Engineer: The target is an alpha-fucosidase A-like C-terminal domain-containing protein from Streptomyces, perhaps only one domain of it. The binder is a nanobody.
Target sequence: MPWRRCSSQSHDGVIHLLPALPDAWKAKGSFTGLRARGGYEVGCTWRNGKVTSYTVTADRARNRSKVTVRVNGTDRKVTPAKP
Starting nanobody: EVQLLESGGGLVQAGDSLRLSCAASGRTSSIYADGWFRQAPGKEREFVAAITVDDGVPYYADSVKGRFTISRDNAKNTVYLQMNSLKPEDTAIYYCAAATRIIDGPPDETGYYTYWGQGTQVTVSS

Co-folded model of the target and the binder:
């Protein structure tokens, strides 16, 4: 399914949530368990084309460094949750 | 799992102050925000205040701004609601809640919150 390209991307240390959400899914939706570059797992919930909540979990418990997440057009630094 | 236990409710007169506490136990490192909601008889549960754990950014419903203050003791995993200048309209069961997801925007909806306390009654007589 091509929804993985629509739901999240990561490059240059930035995790992009919902960079290309199809119009058919904009009303509301969620995903969990998407892998992001750098050893992260992301989940996301959205409504009306905008993210309302999300999770970022590190694959390794020792990875406590903040990671940048681009969400709703804004970059935020977050501490990933432990696996 | 996270367990939440509220305390500090009671019967007071208009103009009085109360301080509510909510102690969290269990997997408390998963908490991203703490919130207070309230429910008066015959009404839906409504947002009162919230605070983010990492940055300590507070949010308030318009009806309580300037009168209520939310704060958190990260070492004790306890969130407080200082309620000053209480009015009869503040009468409700007050619920503590914890969100384990990062919320984009004000953390002011019940659906953002995973864990809930049992509630504590606040009654403000005129």
């Amino acid at each position: 399914m091509p929804w993985r390209r629509c739901s999240s991307q990561s490059h240059d240390g930035v995790i992009h949530l919902l960079p290309a959400l199809p119009d058919a899914w904009k009303a509301k939706g969620s995903f969990t368990g998407l892998r992001a570059r750098g050893g992260y797992e992301v989940g996301c919930t959205w409504r009306n084309g905008k993210v309302t909540s999300y999770t970022v979990t590190a694959d390794r418990a020792r990875n406590r460094s903040k990671v940048t997440v681009r969400v709703n057009g804004t970059d935020r630094k977050v501490t990933p949750a432990k696996p | 799992e996270v367990q939440l236990l509220e305390s500090g409710g009671g019967l007071v007169q208009a103009g009085d102050s109360l301080r509510l506490s909510c102690a969290a136990s269990g997997r408390t490192s998963s908490i991203y925000a703490d919130g207070w909601f309230r429910q008066a008889p015959g009404k839906e549960r409504e947002f009162v205040a919230a605070i983010t754990v990492d940055d300590g950014v507070p949010y308030y419903a318009d009806s309580v701004k300037g009168r209520f203050t939310i704060s958190r003791d990260n070492a004790k995993n306890t969130v407080y609601l200082q309620m000053n200048s209480l009015k009869p309209e503040d009468t409700a069961i007050y619920y503590c809640a914890a969100a384990t997801r990062i919320i984009d925007g004000p953390p002011d909806e019940t659906g953002y919150y995973t864990y809930w306390g049992q509630g504590t009654q606040v009654t403000v007589s005129s």
What does the site look like?

Analyst: It is mostly strand. T45, R47 and the run V51 to T55 lie beside V71, R76 and V78, with N72 in a loop. That offers strand backbone to pair with, small greasy patches and several positive charges. The nanobody meets it mainly through CDR3, the third of its variable loops. All residues are numbered sequentially along each chain. Both the structures and the rankings here are computed at the binding interface, not measured, so real binding remains unknown.

Engineer: The first mutant combines I103L, D104V and E109W. What do the old residues do?

Analyst: In the binder, I103 only grazes T52 and S53. D104 pairs backbone to backbone with T52, hydrogen-bonds to N72 and forms a salt bridge with R76. E109 forms a salt bridge with R47. The mutant ranks level with the reference, which stays unchanged. V104 keeps the T52 pairing and packs against V51, T52 and Y54, while the L103 backbone hydrogen-bonds to R76. W109 finds no steady partner, and R101 loses a hydrogen bond to the S53 backbone. Perhaps the new greasy contact offsets the lost charge pairs, but the three mutations can't be separated.

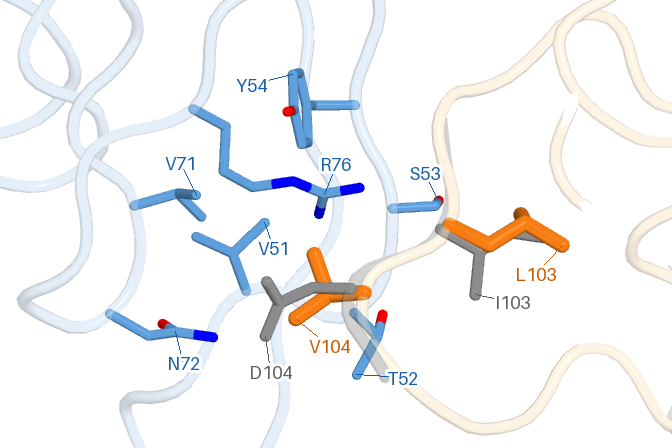
Close-up of I103L and D104V near V51, T52, Y54, N72 and R76, with old side chains gray, new ones orange and target residues blue. Only one of the repeated predictions is pictured each time, with dashes for its possible hydrogen bonds; the text goes by what most predictions agree on, which may be fewer bonds.

Engineer: Next is D54I, in CDR2. Does the aspartate matter?

Analyst: D54 makes only slight contact with the target's T79. The mutation is predicted to leave binding about the same, so it is not kept. I54 brushes K77 and V78 instead, and one marginal contact replacing another plausibly changes little.

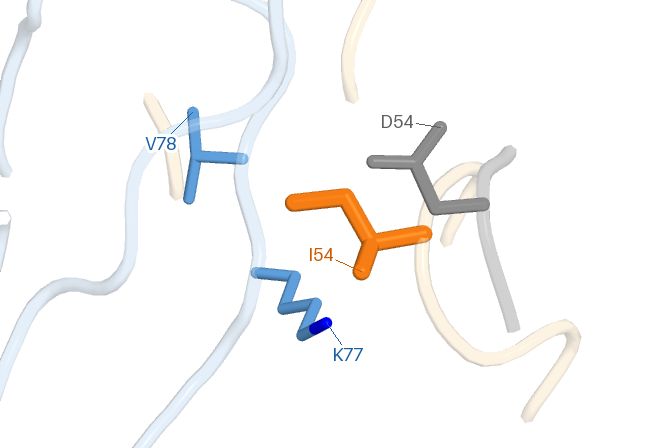
D54I near K77 and V78, with the old binder laid onto the new pose.

Engineer: What about R101H, in CDR3?

Analyst: R101 is busy: its side chain hydrogen-bonds to T45 and S53, including the S53 backbone, and it packs against S53, Y54 and T55. The mutant ranks lower, and R101 stays. H101 can't be placed reliably, so its contacts can't be read. Histidine is shorter and usually uncharged, which may leave it unable to replace arginine's reach.

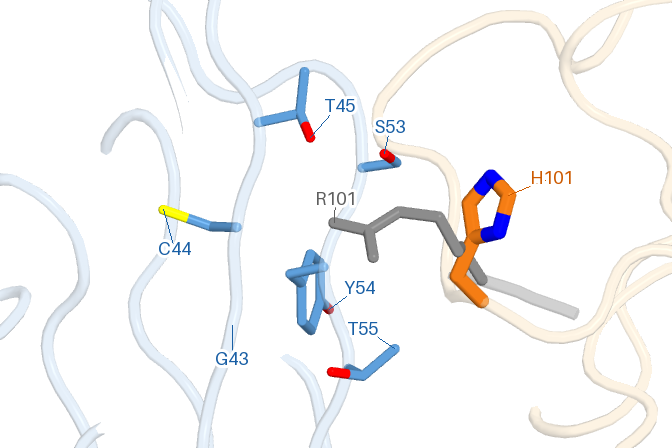
R101H near T45, S53, Y54 and T55.

Engineer: Then D104T together with P106Y?

Analyst: D104 has the T52, N72 and R76 contacts already described; P106 has no steady one. This pair is expected to reduce affinity sharply, and the reference stands. Neither new side chain has a trustworthy position. Losing the aspartate's charge may contribute, but the pair doesn't show which mutation does the harm.

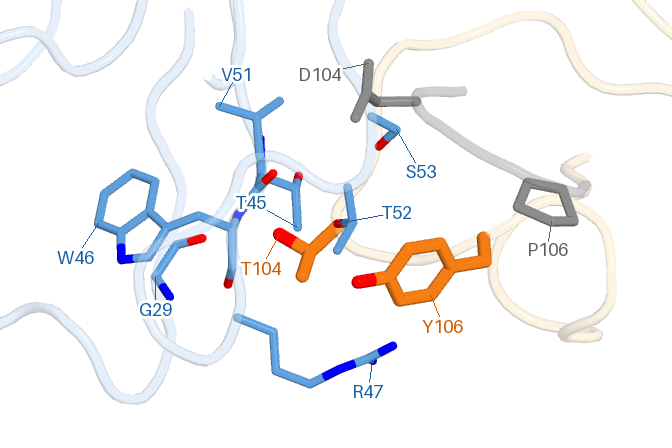
D104T and P106Y near R47, V51, T52 and S53, with the mutant laid onto the earlier design's pose.

Engineer: And Y32H, in CDR1?

Analyst: Y32 skims V56, T79 and A81. By the score the mutant is neither superior nor inferior in any meaningful way, so Y32 remains. H32 still skims T79. Contacts this light probably leave little to lose.

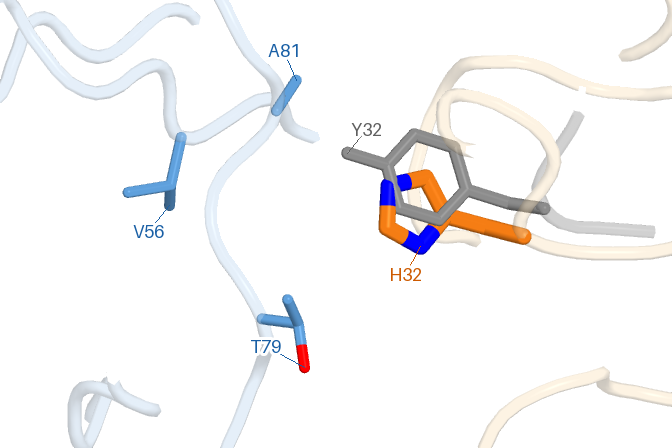
Y32H near V56, T79 and A81.

Engineer: P106Y returns, now with D34M in CDR1. What do those two positions touch?

Analyst: Neither D34 nor P106 has a steady target contact. Even so, the mutant is predicted to weaken binding greatly, and both mutations are dropped. The model places neither new residue with confidence. The contacts don't explain the fall, nor do they say which mutation causes it.

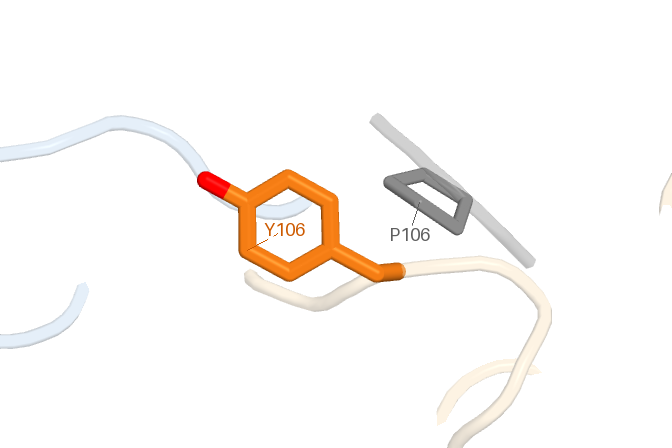
P106Y with the mutant laid onto the earlier design's pose; no target residue is close enough to be drawn.

Engineer: Now a single mutation, Y112L, late in CDR3.

Analyst: Y112 lightly touches R47 and T52. Its replacement is expected to help: the mutant ranks higher and becomes the reference, carrying L112. Yet L112 shows no steady contact of its own, so the contacts don't account for the gain.

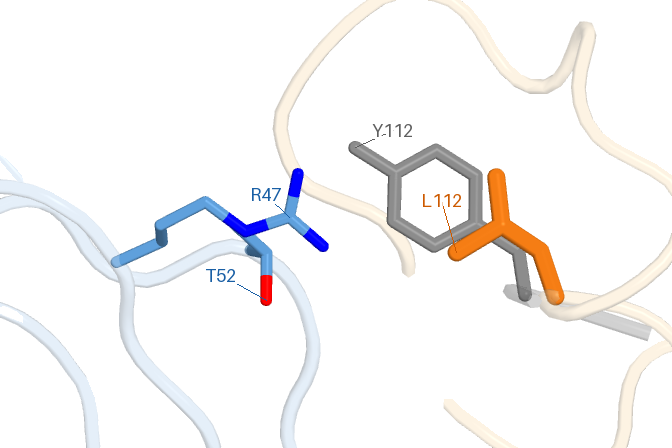
Y112L near R47 and T52.

Engineer: On that new reference, what does R101G do?

Analyst: R101 still hydrogen-bonds to T45 and S53 and packs against S53 and T55. The mutant is far inferior by the score, so the arginine stays. G101 has no dependable placement. Glycine has no side chain to supply those contacts, which is a likely reason for the drop.

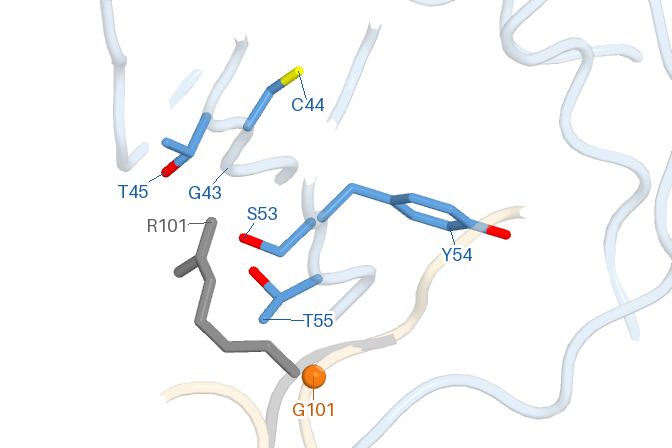
R101G near T45, S53, Y54 and T55.

Engineer: And R27M, out in CDR1?

Analyst: R27 sits at the edge, just reaching K82 and P83. The mutation is expected to hurt, so it is left out. M27 has no steady contact with the target. So little is lost at the interface that the contacts offer no convincing reason.

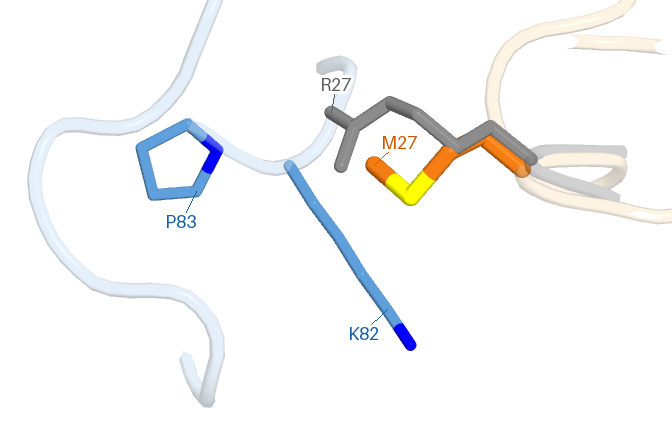
R27M near K82 and P83.

Engineer: Next, T52S in CDR2 with D104T in CDR3. What is there to replace?

Analyst: The binder's own T52 has no steady contact. D104 pairs backbone to backbone with the target's T52 and hydrogen-bonds to N72. Together the mutations are predicted to strengthen binding, and both enter the reference. T104 keeps the backbone pairing, its side chain hydrogen-bonds to the backbone of V51 and T52, and it packs against Y54 and V71. S52 lightly touches R76. Threonine is both polar and partly greasy, which may suit this strand, though the gain belongs to the pair.

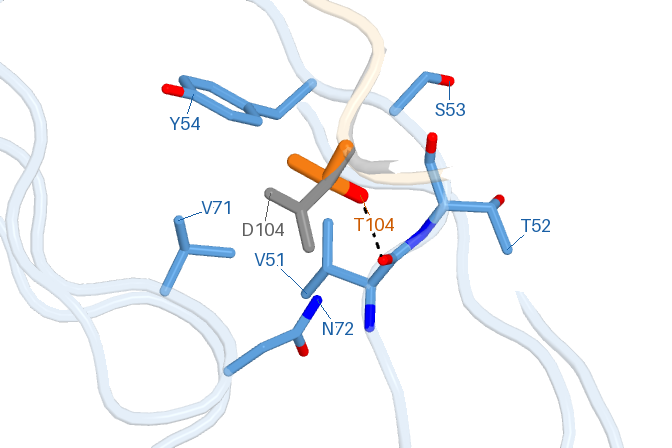
D104T near V51, T52, Y54, V71 and N72.

Engineer: The following mutant has D54I, G105D and P106Y. Two of those have been tried before.

Analyst: Yes, on earlier references. Here D54 and P106 have no steady contact, and G105 only brushes T52. The mutant ranks higher, and all three mutations are carried forward. I54 packs against R76, D105 hydrogen-bonds to N72, and Y106 packs against K50 and N72. Nearby, D55 gains a salt bridge with R76, and T104 packs against V51 and T52. In exchange, Y32 loses hydrogen bonds to the backbone of T79 and A81, and R101 loses one to T45. The added contacts plausibly outweigh the lost ones, but no single mutation can claim the credit.

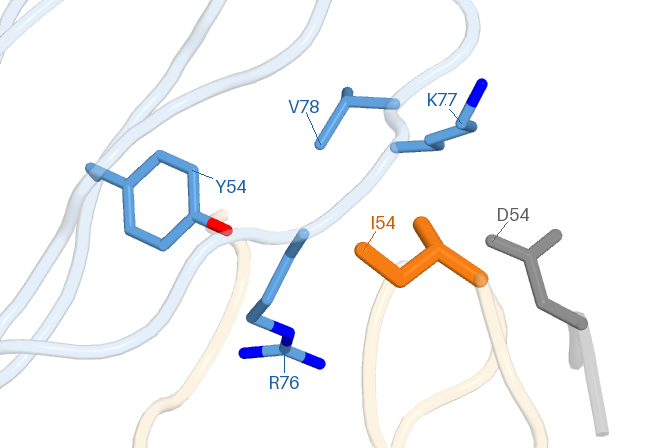
D54I near Y54, R76, K77 and V78.

Engineer: On that reference, Y32E and E109R?

Analyst: Y32 now just reaches A81, while E109 holds its salt bridge with R47. The mutant ranks far lower, and neither mutation is kept. E32 has no steady contact, and R109 sits close to R47. T104 and R101 pick up hydrogen bonds, but S52 and I103 lose theirs to R76. Two positive charges side by side should repel, a probable part of the problem, though Y32E may share the blame.

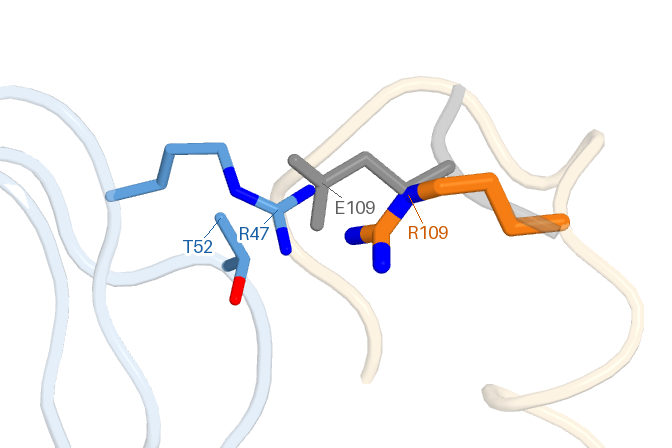
E109R near R47 and T52.

Engineer: Then Y32R with T104L?

Analyst: T104 hydrogen-bonds through its side chain to the V51 backbone and packs against V51, T52 and Y54; Y32 has only its light touch on A81. No real change in affinity is expected, so the reference holds. R32 hydrogen-bonds to the T79 backbone. L104 packs against the same three residues plus V71, and pairs backbone to backbone with T52. Meanwhile S52 and I103 lose their hydrogen bonds to R76, and D105 loses its one to N72. Extra greasy contact may be roughly cancelling lost polar contact.

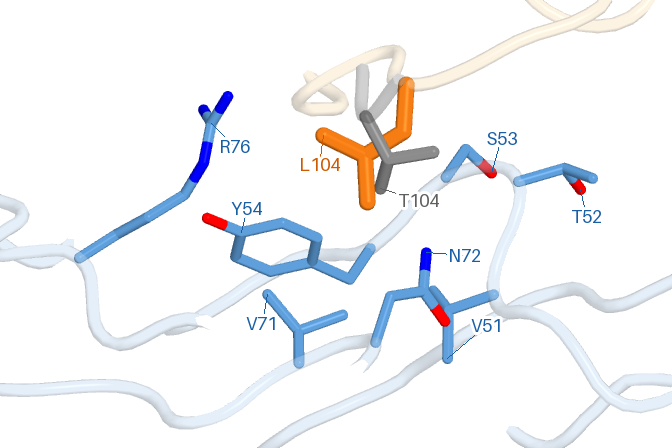
T104L near V51, T52, Y54, V71, N72 and R76.

Engineer: What about I102W, in the middle of the strand contact?

Analyst: I102 pairs backbone to backbone with Y54 and packs against Y54 and V78. The mutation is predicted to weaken binding severely, and I102 stays. W102 can't be positioned with confidence. Tryptophan is much larger, so it may not fit where isoleucine does.

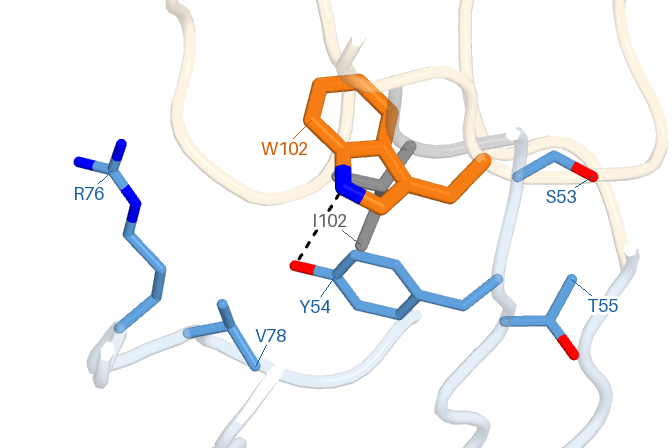
I102W near S53, Y54, T55, R76 and V78.

Engineer: And R101G again, this time with I103F?

Analyst: R101 hydrogen-bonds to S53 and packs against S53 and T55, while the I103 backbone hydrogen-bonds to R76. This mutant is far inferior, so both old residues remain. Neither replacement is reliably placed. Losing the arginine side chain is a likely contributor, as R101G fares badly alone; the effect of I103F stays unresolved.

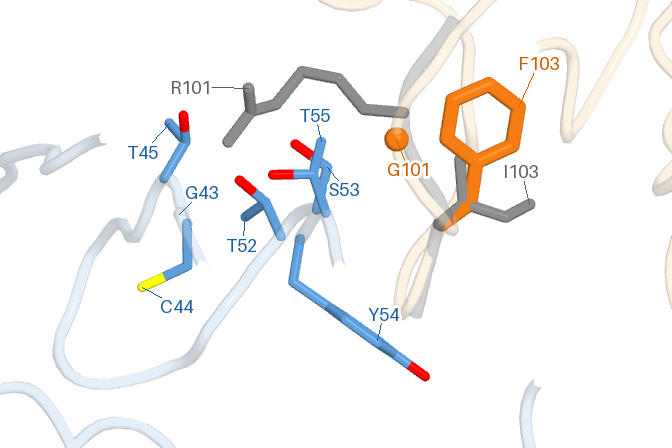
R101G and I103F near T45, T52, S53, Y54 and T55.

Engineer: Now T104D, G111E and L112Y, the first and last restoring the starting residues.

Analyst: T104 has the V51, T52 and Y54 contacts already described, L112 now packs against T52, and G111 has no steady contact. The trio is expected to hurt badly, and the reference is unchanged. None of the new side chains has a dependable position. Giving up the T104 and L112 contacts may matter, but G111E can't be ruled out as the cause.

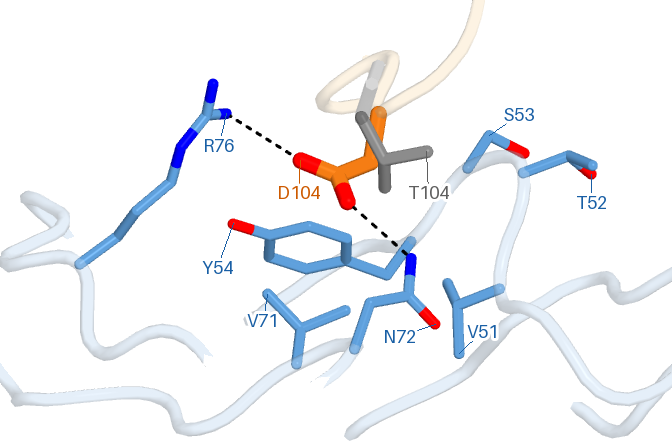
T104D near V51, T52, Y54, V71, N72 and R76.

Engineer: That is the last mutant. Which design stands?

Analyst: The one carrying T52S, D54I, D104T, G105D, P106Y and Y112L. It ranks far above the start, and its predicted interface is confident.
Final nanobody: EVQLLESGGGLVQAGDSLRLSCAASGRTSSIYADGWFRQAPGKEREFVAAISVIDGVPYYADSVKGRFTISRDNAKNTVYLQMNSLKPEDTAIYYCAAATRIITDYPDETGLYTYWGQGTQVTVSS

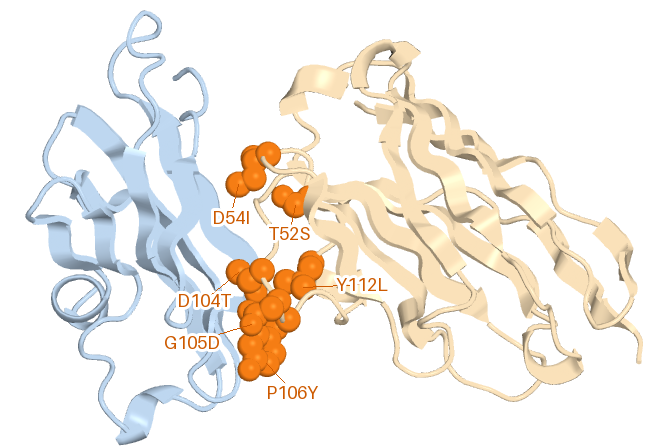
The whole final complex, with the target pale blue, the binder pale orange and the side chains that differ from the start shown as orange spheres.

Engineer: So what does this target want from a binder?

Analyst: The predictions favor a CDR3 that lies along the V51 to T55 strand. Position 101 wants arginine, long and able to hydrogen-bond around S53; histidine and glycine both rank lower. Position 102 wants a mid-sized greasy residue such as isoleucine against Y54 and V78, not tryptophan.

Position 104 is more forgiving. Threonine arrives with a gain, and valine and leucine hold level in their combinations, so a compact side chain that packs on the strand seems to suit it. Aspartate works at the start, but its return coincides with a large loss.

Around R76, N72 and K50, the set of I54, D105 and Y106 is favored together, with D55 and S52 also contacting R76. D54I alone changes nothing, and P106Y falls in two earlier pairings, so these mutations seem to depend on their surroundings.

At 109, an acid facing R47 is the sensible choice and a positive charge a poor bet, though neither is tested alone. Leucine at 112 is favored by a clean single comparison. Position 32 tolerates histidine, and R27 is better kept, for reasons the contacts don't reveal.